Engineer: The target is a nucleotidyltransferase family protein.

Target sequence: MVLADHVLIRLLAGLRLPPSDYVVTGSGPLLAYGLKTTVHDLDLVARGEAWDRALTHGQVSLAASGLGLRVELFDGCIEVFDHWLAGSGDVDAMIDAAVRVEGIPFMSLGDTLRWKRGLGRAKDLADIALIEHRLTVPVR

Starting minibinder: MTLLEWLLAEARAIRTEREIRAFVPAVVQTLGLVLRRQPLSPELEDAAAAFRARPTERTLRRLARALREAVAEERRQ

Predicted starting complex, target first:
Amino acid sequence: MVLADHVLIRLLAGLRLPPSDYVVTGSGPLLAYGLKTTVHDLDLVARGEAWDRALTHGQVSLAASGLGLRVELFDGCIEVFDHWLAGSGDVDAMIDAAVRVEGIPFMSLGDTLRWKRGLGRAKDLADIALIEHRLTVPVR
Amino acid sequence: MTLLEWLLAEARAIRTEREIRAFVPAVVQTLGLVLRRQPLSPELEDAAAAFRARPTERTLRRLARALREAVAEERRQ
């Protein structure tokens, strides 16, 4: 399936965020790299113009992490953060390291695995297994 | 911007018969996301079903009107 055919990706595209100013995190990379055919929502980390455009369209609140702000869009289907979890991410480094898939910036699978392992949530175990399997399968 | 507001804006941007037919997946998928949080009004449900069955200018116009009413109701809450 082409990434642009997914409903959440169509919603994201409609925001016209500058791709140099955000990165899709959370479970979204699994969609981009073909490990999943659907995801429940998209999480973004954004700066600059991408953050400003998100603020224009969404509802802002303090993020549950307490580390910064979150913008809710499309009834929660897309959430945009001005920070990342676990008190450690350099937002600029995360965004600059993004992997472009069909023009859309995603966190790498390696980085996604690292963050999901660090969160230690039961709901992430299936995603972790999918990523680990992909990363250990020989390329021919 | 809410899912209904976005869908209404997309419906209003359509200009050609080809675009009308290509809009069916967006309607089905977006209203599926809405349904995760709340039921559709009977009018919107019926308009969406009519559009899915026969994606024409007439059914698109009916859908857009139902979306407008749904957005207006959403804003009153």

Analyst: All structures and binding outcomes here are computed, and none comes from an experiment.

Engineer: What do the binder replacements L3F and R37K do?

Analyst: Computed binding drops sharply. In helix 1, L3 rests against the target's L11, F74, D75 and C77, while R37 in helix 2 hydrogen-bonds to the backbone of target D75. A bulkier ring or a shorter basic side chain may fit poorly, but the mutant has no reliable predicted placement to show which.

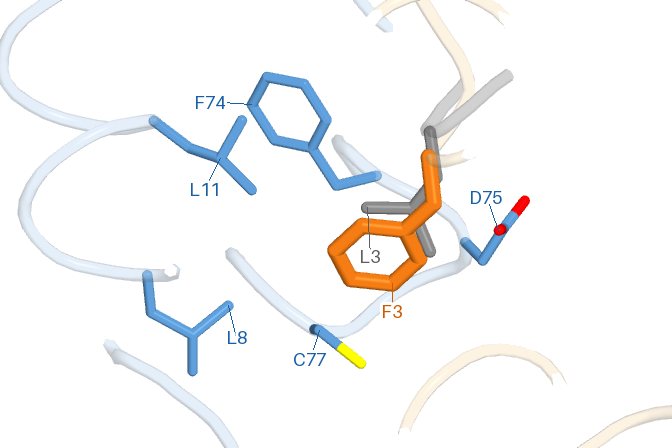
L3F near target L11, F74, D75 and C77, with the old side chain gray, the new one orange and target residues blue. The close-ups each come from a single predicted structure, whose polar contacts are dashed; the text goes by what most predictions agree on, which may be fewer bonds.

Engineer: How about A13D with R36T?

Analyst: That mutant ranks worse than the start. Binder position 13 has no steady contact either way. R36 lies against target H40 and hydrogen-bonds to its backbone, and threonine loses both interactions.

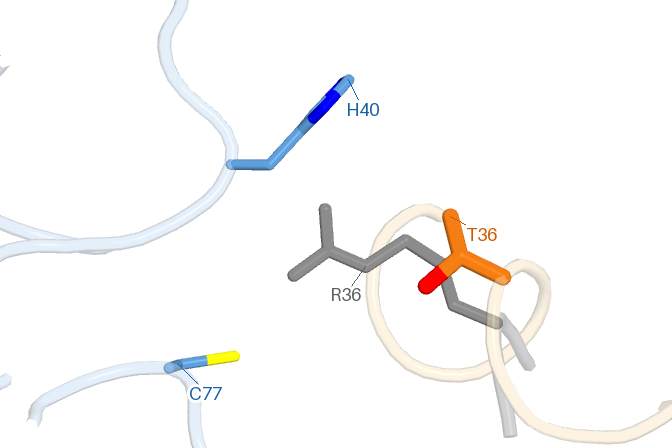
R36T beside target H40 and C77.

Engineer: And R36T alone?

Analyst: It also ranks worse, so this replacement hurts without A13D. Threonine is probably too short to reach target H40.

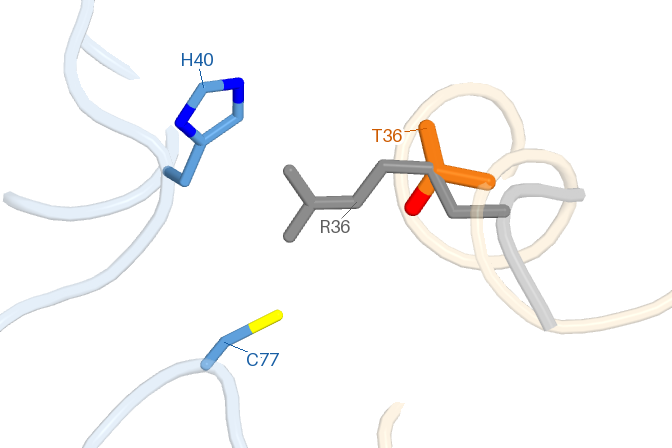
R36T alone, with target H40 and C77.

Engineer: What happens with T2W and L3V?

Analyst: This is expected to be a far weaker binder, and its placement is uncertain. The binder's T2 only grazes target F74 and D75. Valine may underfill the space L3 occupies, or tryptophan may crowd it.

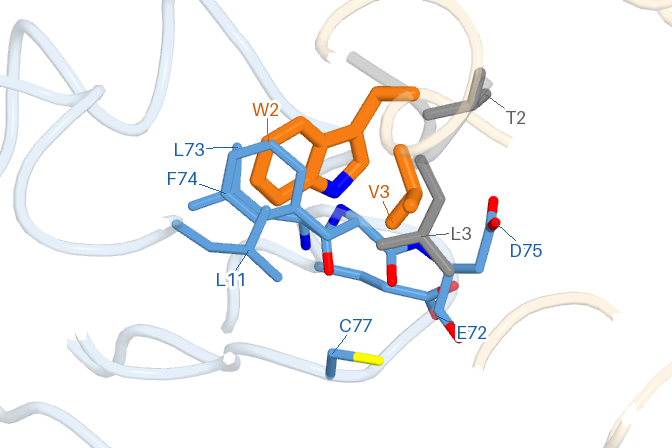
T2W and L3V laid onto the starting pose, near target L11, F74, D75 and C77.

Engineer: Suppose helix 2 takes R36I and R37I.

Analyst: Computed binding falls steeply, with no dependable pose. The arginines hydrogen-bond to the target backbone at H40 and D75, which isoleucine side chains cannot do.

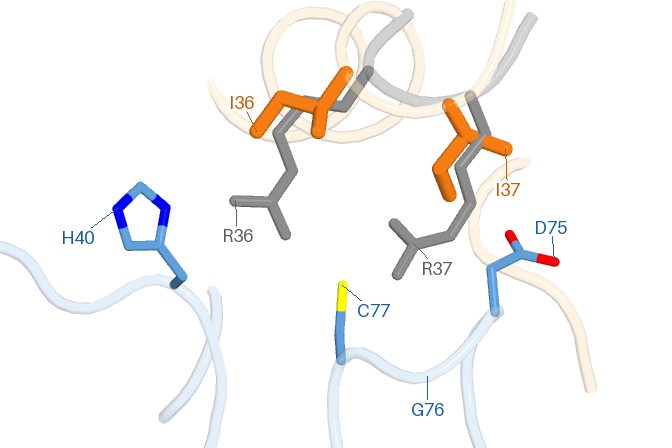
R36I and R37I near target H40, D75, G76 and C77.

Engineer: What about R36H with A48G?

Analyst: The pair ranks better and becomes the working design. H36 still leans on target H40, though without the hydrogen bond. Binder L33 gains contact with H40 and binder R37 with target C77, while binder M1 loses a backbone hydrogen bond to target F74. Position 48, in helix 3, has no steady contact. Closer packing along helix 2 may explain the gain, but neither replacement can take sole credit.

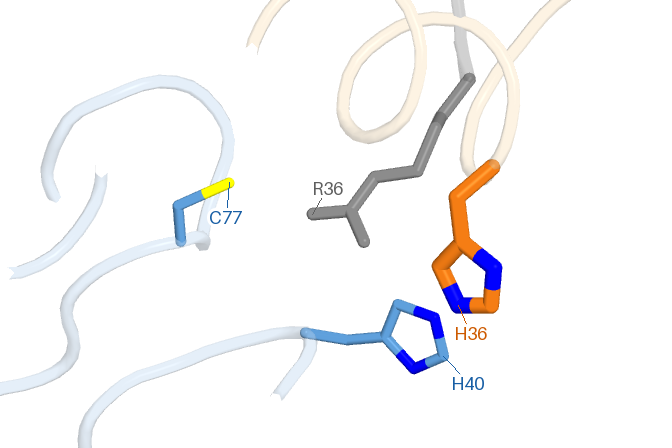
R36H beside target H40 and C77.

Engineer: How do W6Y and Q29A fare on that design?

Analyst: They rank far worse. The binder's W6 covers target V7, R10, L11 and F74, whereas the smaller tyrosine reaches only L11 and F74. Alanine still touches V7 but loses Q29's hydrogen bond to its backbone. Binder L33 and H36 also leave target H40, and contacts gained by binder M1 and L3 do not compensate.

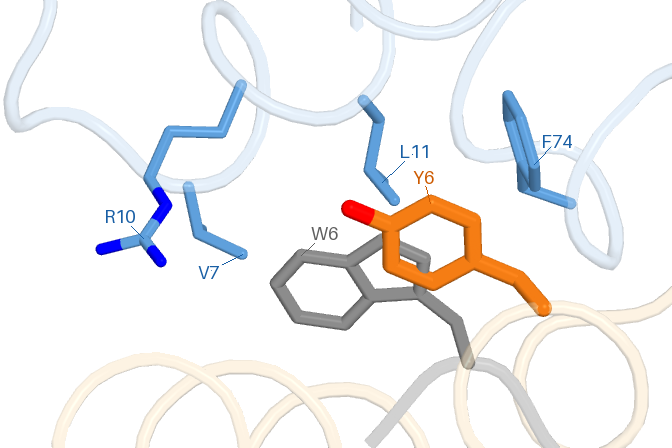
W6Y among target V7, R10, L11 and F74.

Engineer: What does R37L do?

Analyst: Computed binding goes down a long way. Leucine still touches target D75 but loses the hydrogen bond to its backbone and the contact with target C77. Although binder T2 also gains contact with D75, packing seems a poor substitute for arginine's polar tip.

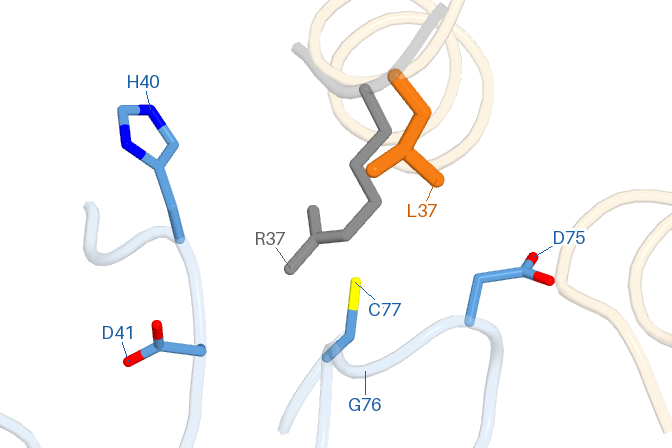
R37L near target H40, D75 and C77.

Engineer: And Q29K, in helix 2?

Analyst: A much weaker binder is expected, with no trustworthy placement. Glutamine sits against target V7 and hydrogen-bonds to its backbone. Lysine can donate hydrogen bonds too, but its reach and charge may not suit this spot.

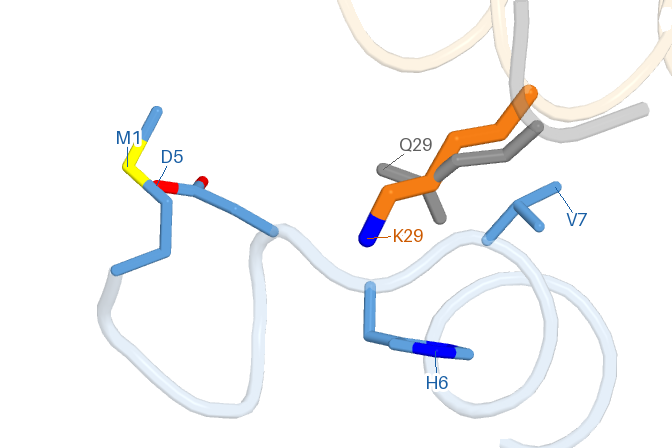
Q29K beside target D5, H6 and V7.

Engineer: What if it is Q29L instead?

Analyst: That ranks far worse as well, again without a reliable pose. Leucine is roughly glutamine's size but has no polar group, which suggests the amide matters.

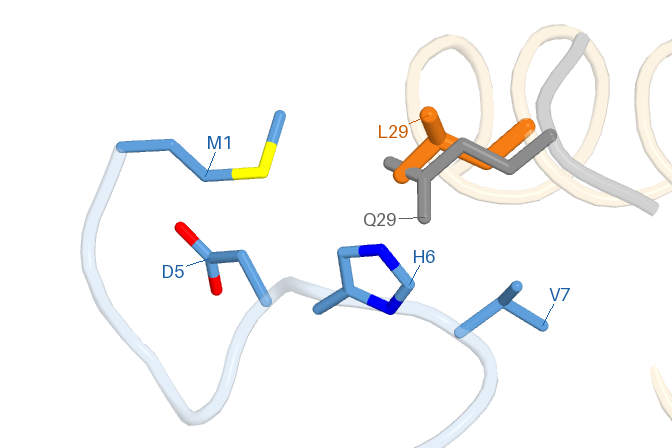
Q29L beside target D5, H6 and V7.

Engineer: And Q29L combined with H36I?

Analyst: Computed binding is far below the working design's, and the pose stays uncertain. Both the amide facing target V7 and the ring against target H40 are gone. Q29L already does badly alone, so this says little about H36I.

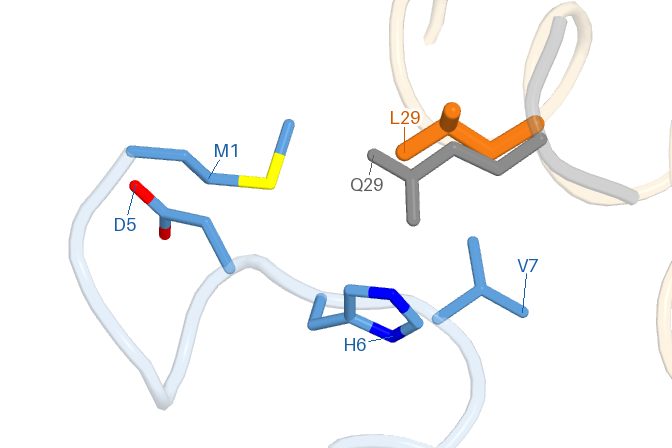
Q29L in the double mutant, near target D5, H6 and V7.

Engineer: What comes of Q38R, in the loop after helix 2?

Analyst: Computed binding goes up, and the working design takes this replacement. Glutamine has no steady contact, whereas arginine forms a salt bridge with target D75. Binder T2 gains packing on D75 as binder R37 loses it. The added positive charge may also ease repulsion between D75 and the binder's nearby E74.

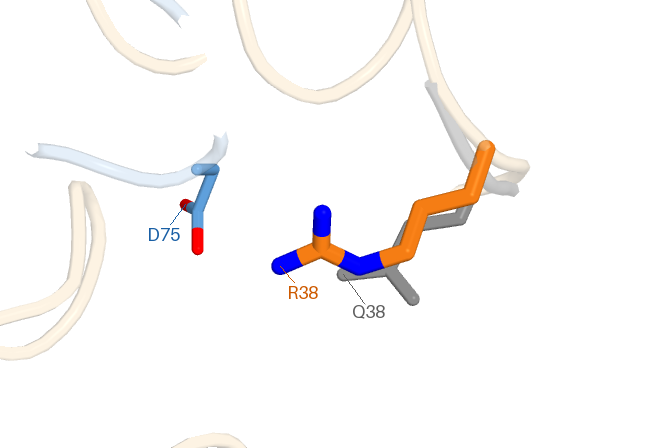
Q38R with target D75.

Engineer: How about L35R and H36R?

Analyst: The ranking is essentially unchanged, so neither is kept. Binder position 35 stays off the target, and arginine at 36 lies against target H40 as histidine does. Binder R37 regains packing on target D75 but loses its C77 contact and a hydrogen bond to the H40 backbone.

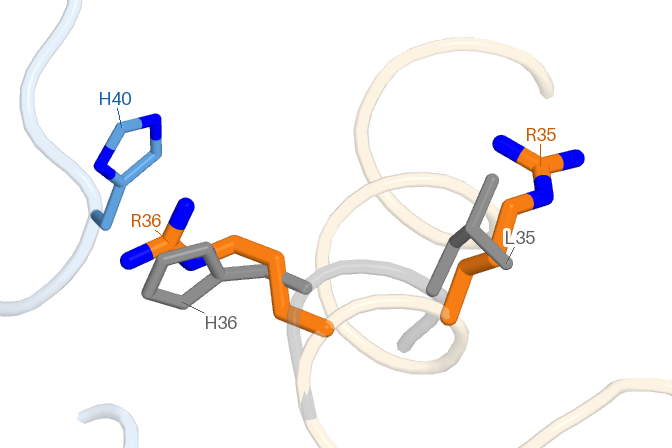
H36R and L35R with target H40.

Engineer: What do T2R and Q29K give?

Analyst: The mutant ranks far worse and cannot be placed with confidence. T2 had been resting on target D75, but Q29K, which removes the amide at target V7, is damaging enough alone to obscure any effect of T2R.

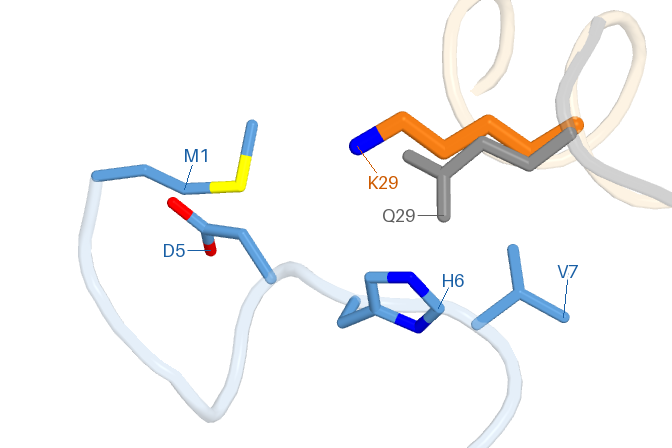
Q29K in the double mutant, near target D5, H6 and V7.

Engineer: And E10Q with A13R, in helix 1?

Analyst: It is expected to be a weaker binder. The binder's E10 forms a salt bridge with target R10, which neutral glutamine merely brushes. R13 finds no steady partner, and a new contact between binder L33 and target V7 does not offset the loss.

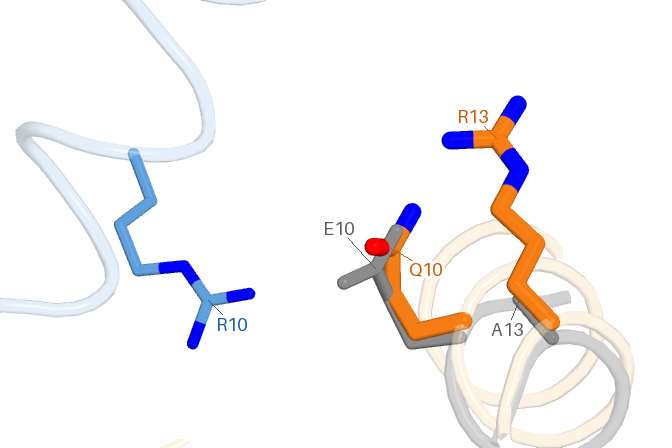
E10Q and A13R with target R10.

Engineer: What if E10Q comes with T2S?

Analyst: Computed binding goes down here too. The salt bridge is lost, and serine, lacking threonine's methyl group, only skims target F74 and D75. E10Q is the common suspect in these two mutants, though it never appears alone.

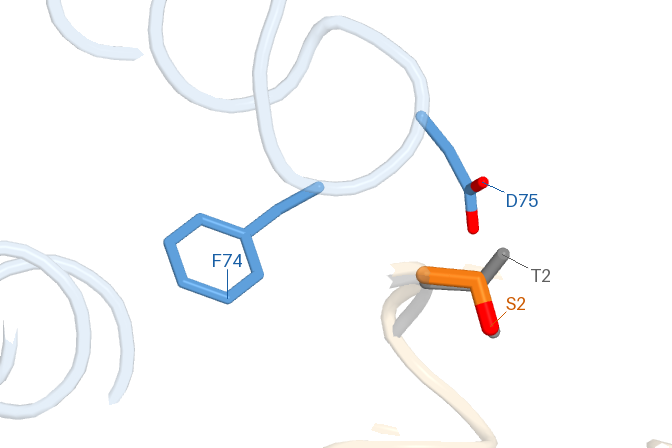
T2S near target F74 and D75.

Engineer: How does E10D compare?

Analyst: It ranks far worse. Aspartate keeps the salt bridge to target R10, so the contacts do not explain the drop. Perhaps the shorter side chain reaches it only with strained geometry.

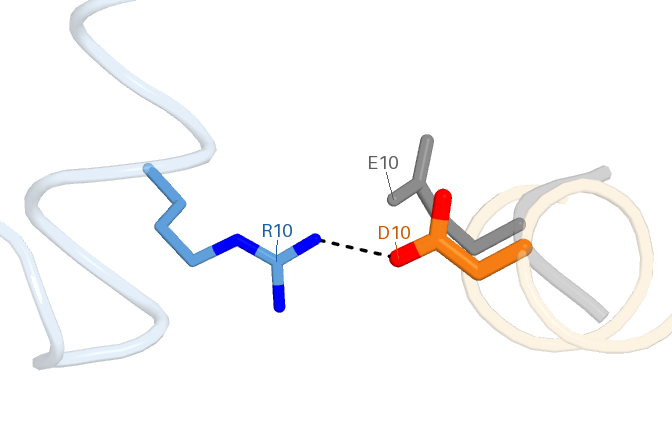
E10D with target R10.

Engineer: What about G32D and L35R, in helix 2?

Analyst: This mutant is expected to be a stronger binder, and both replacements join the working design. Neither position touches the target steadily before or after, so contacts offer no explanation. Opposite charges three residues apart might stabilize the helix.

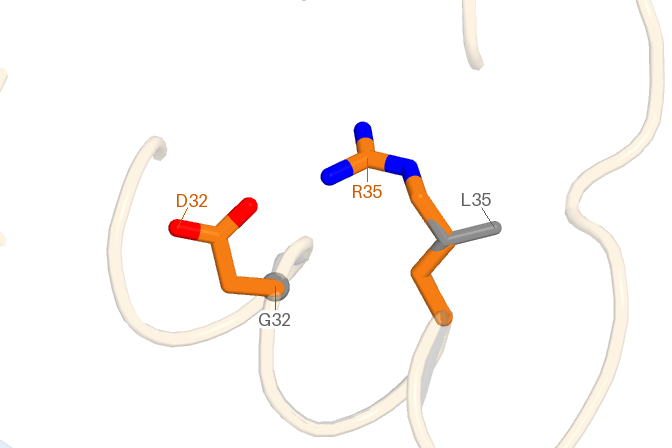
G32D and L35R, with no target residue close enough to draw.

Engineer: Which design is best overall?

Analyst: The one carrying G32D, L35R, R36H, Q38R and A48G, which ranks far better than the start. Its interface is confidently predicted, although R38's salt bridge is no longer among its steady contacts.

Final sequence: MTLLEWLLAEARAIRTEREIRAFVPAVVQTLDLVRHRRPLSPELEDAGAAFRARPTERTLRRLARALREAVAEERRQ

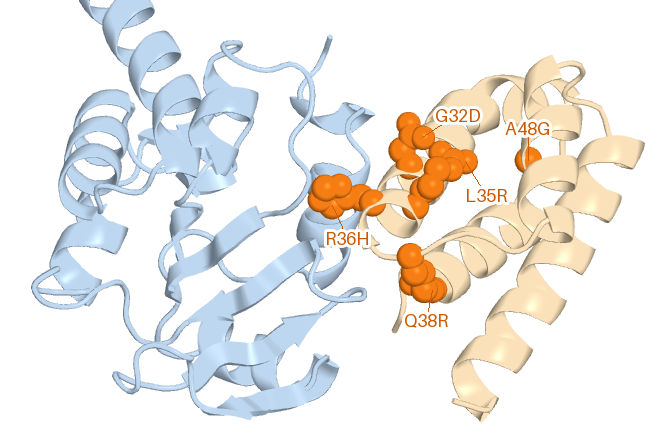
The final complex, with the target pale blue, the binder pale orange and the changed side chains as orange spheres.

Engineer: So what does this target want from a binder?

Analyst: The predictions favor hydrophobic packing flanked by well-placed polar groups. Binder L3 covers target F74 and C77, the broad W6 ring spans target V7, R10, L11 and F74, and binder L33 meets target L8, H40 and C77. Around them, the favored side chains are glutamate at 10 for target R10, glutamine at 29 for the target backbone at V7, and arginine at 37 for that at H40 and D75. Histidine or arginine at 36 suits target H40. Arginine at 38 and the D32 and R35 pair are also favored in the binder.

They argue against lysine or leucine at 29, leucine at 37, threonine at 36 and aspartate at 10. Neutralizing binder E10, resizing L3 or shrinking W6 also looks risky, though that evidence comes only from paired replacements.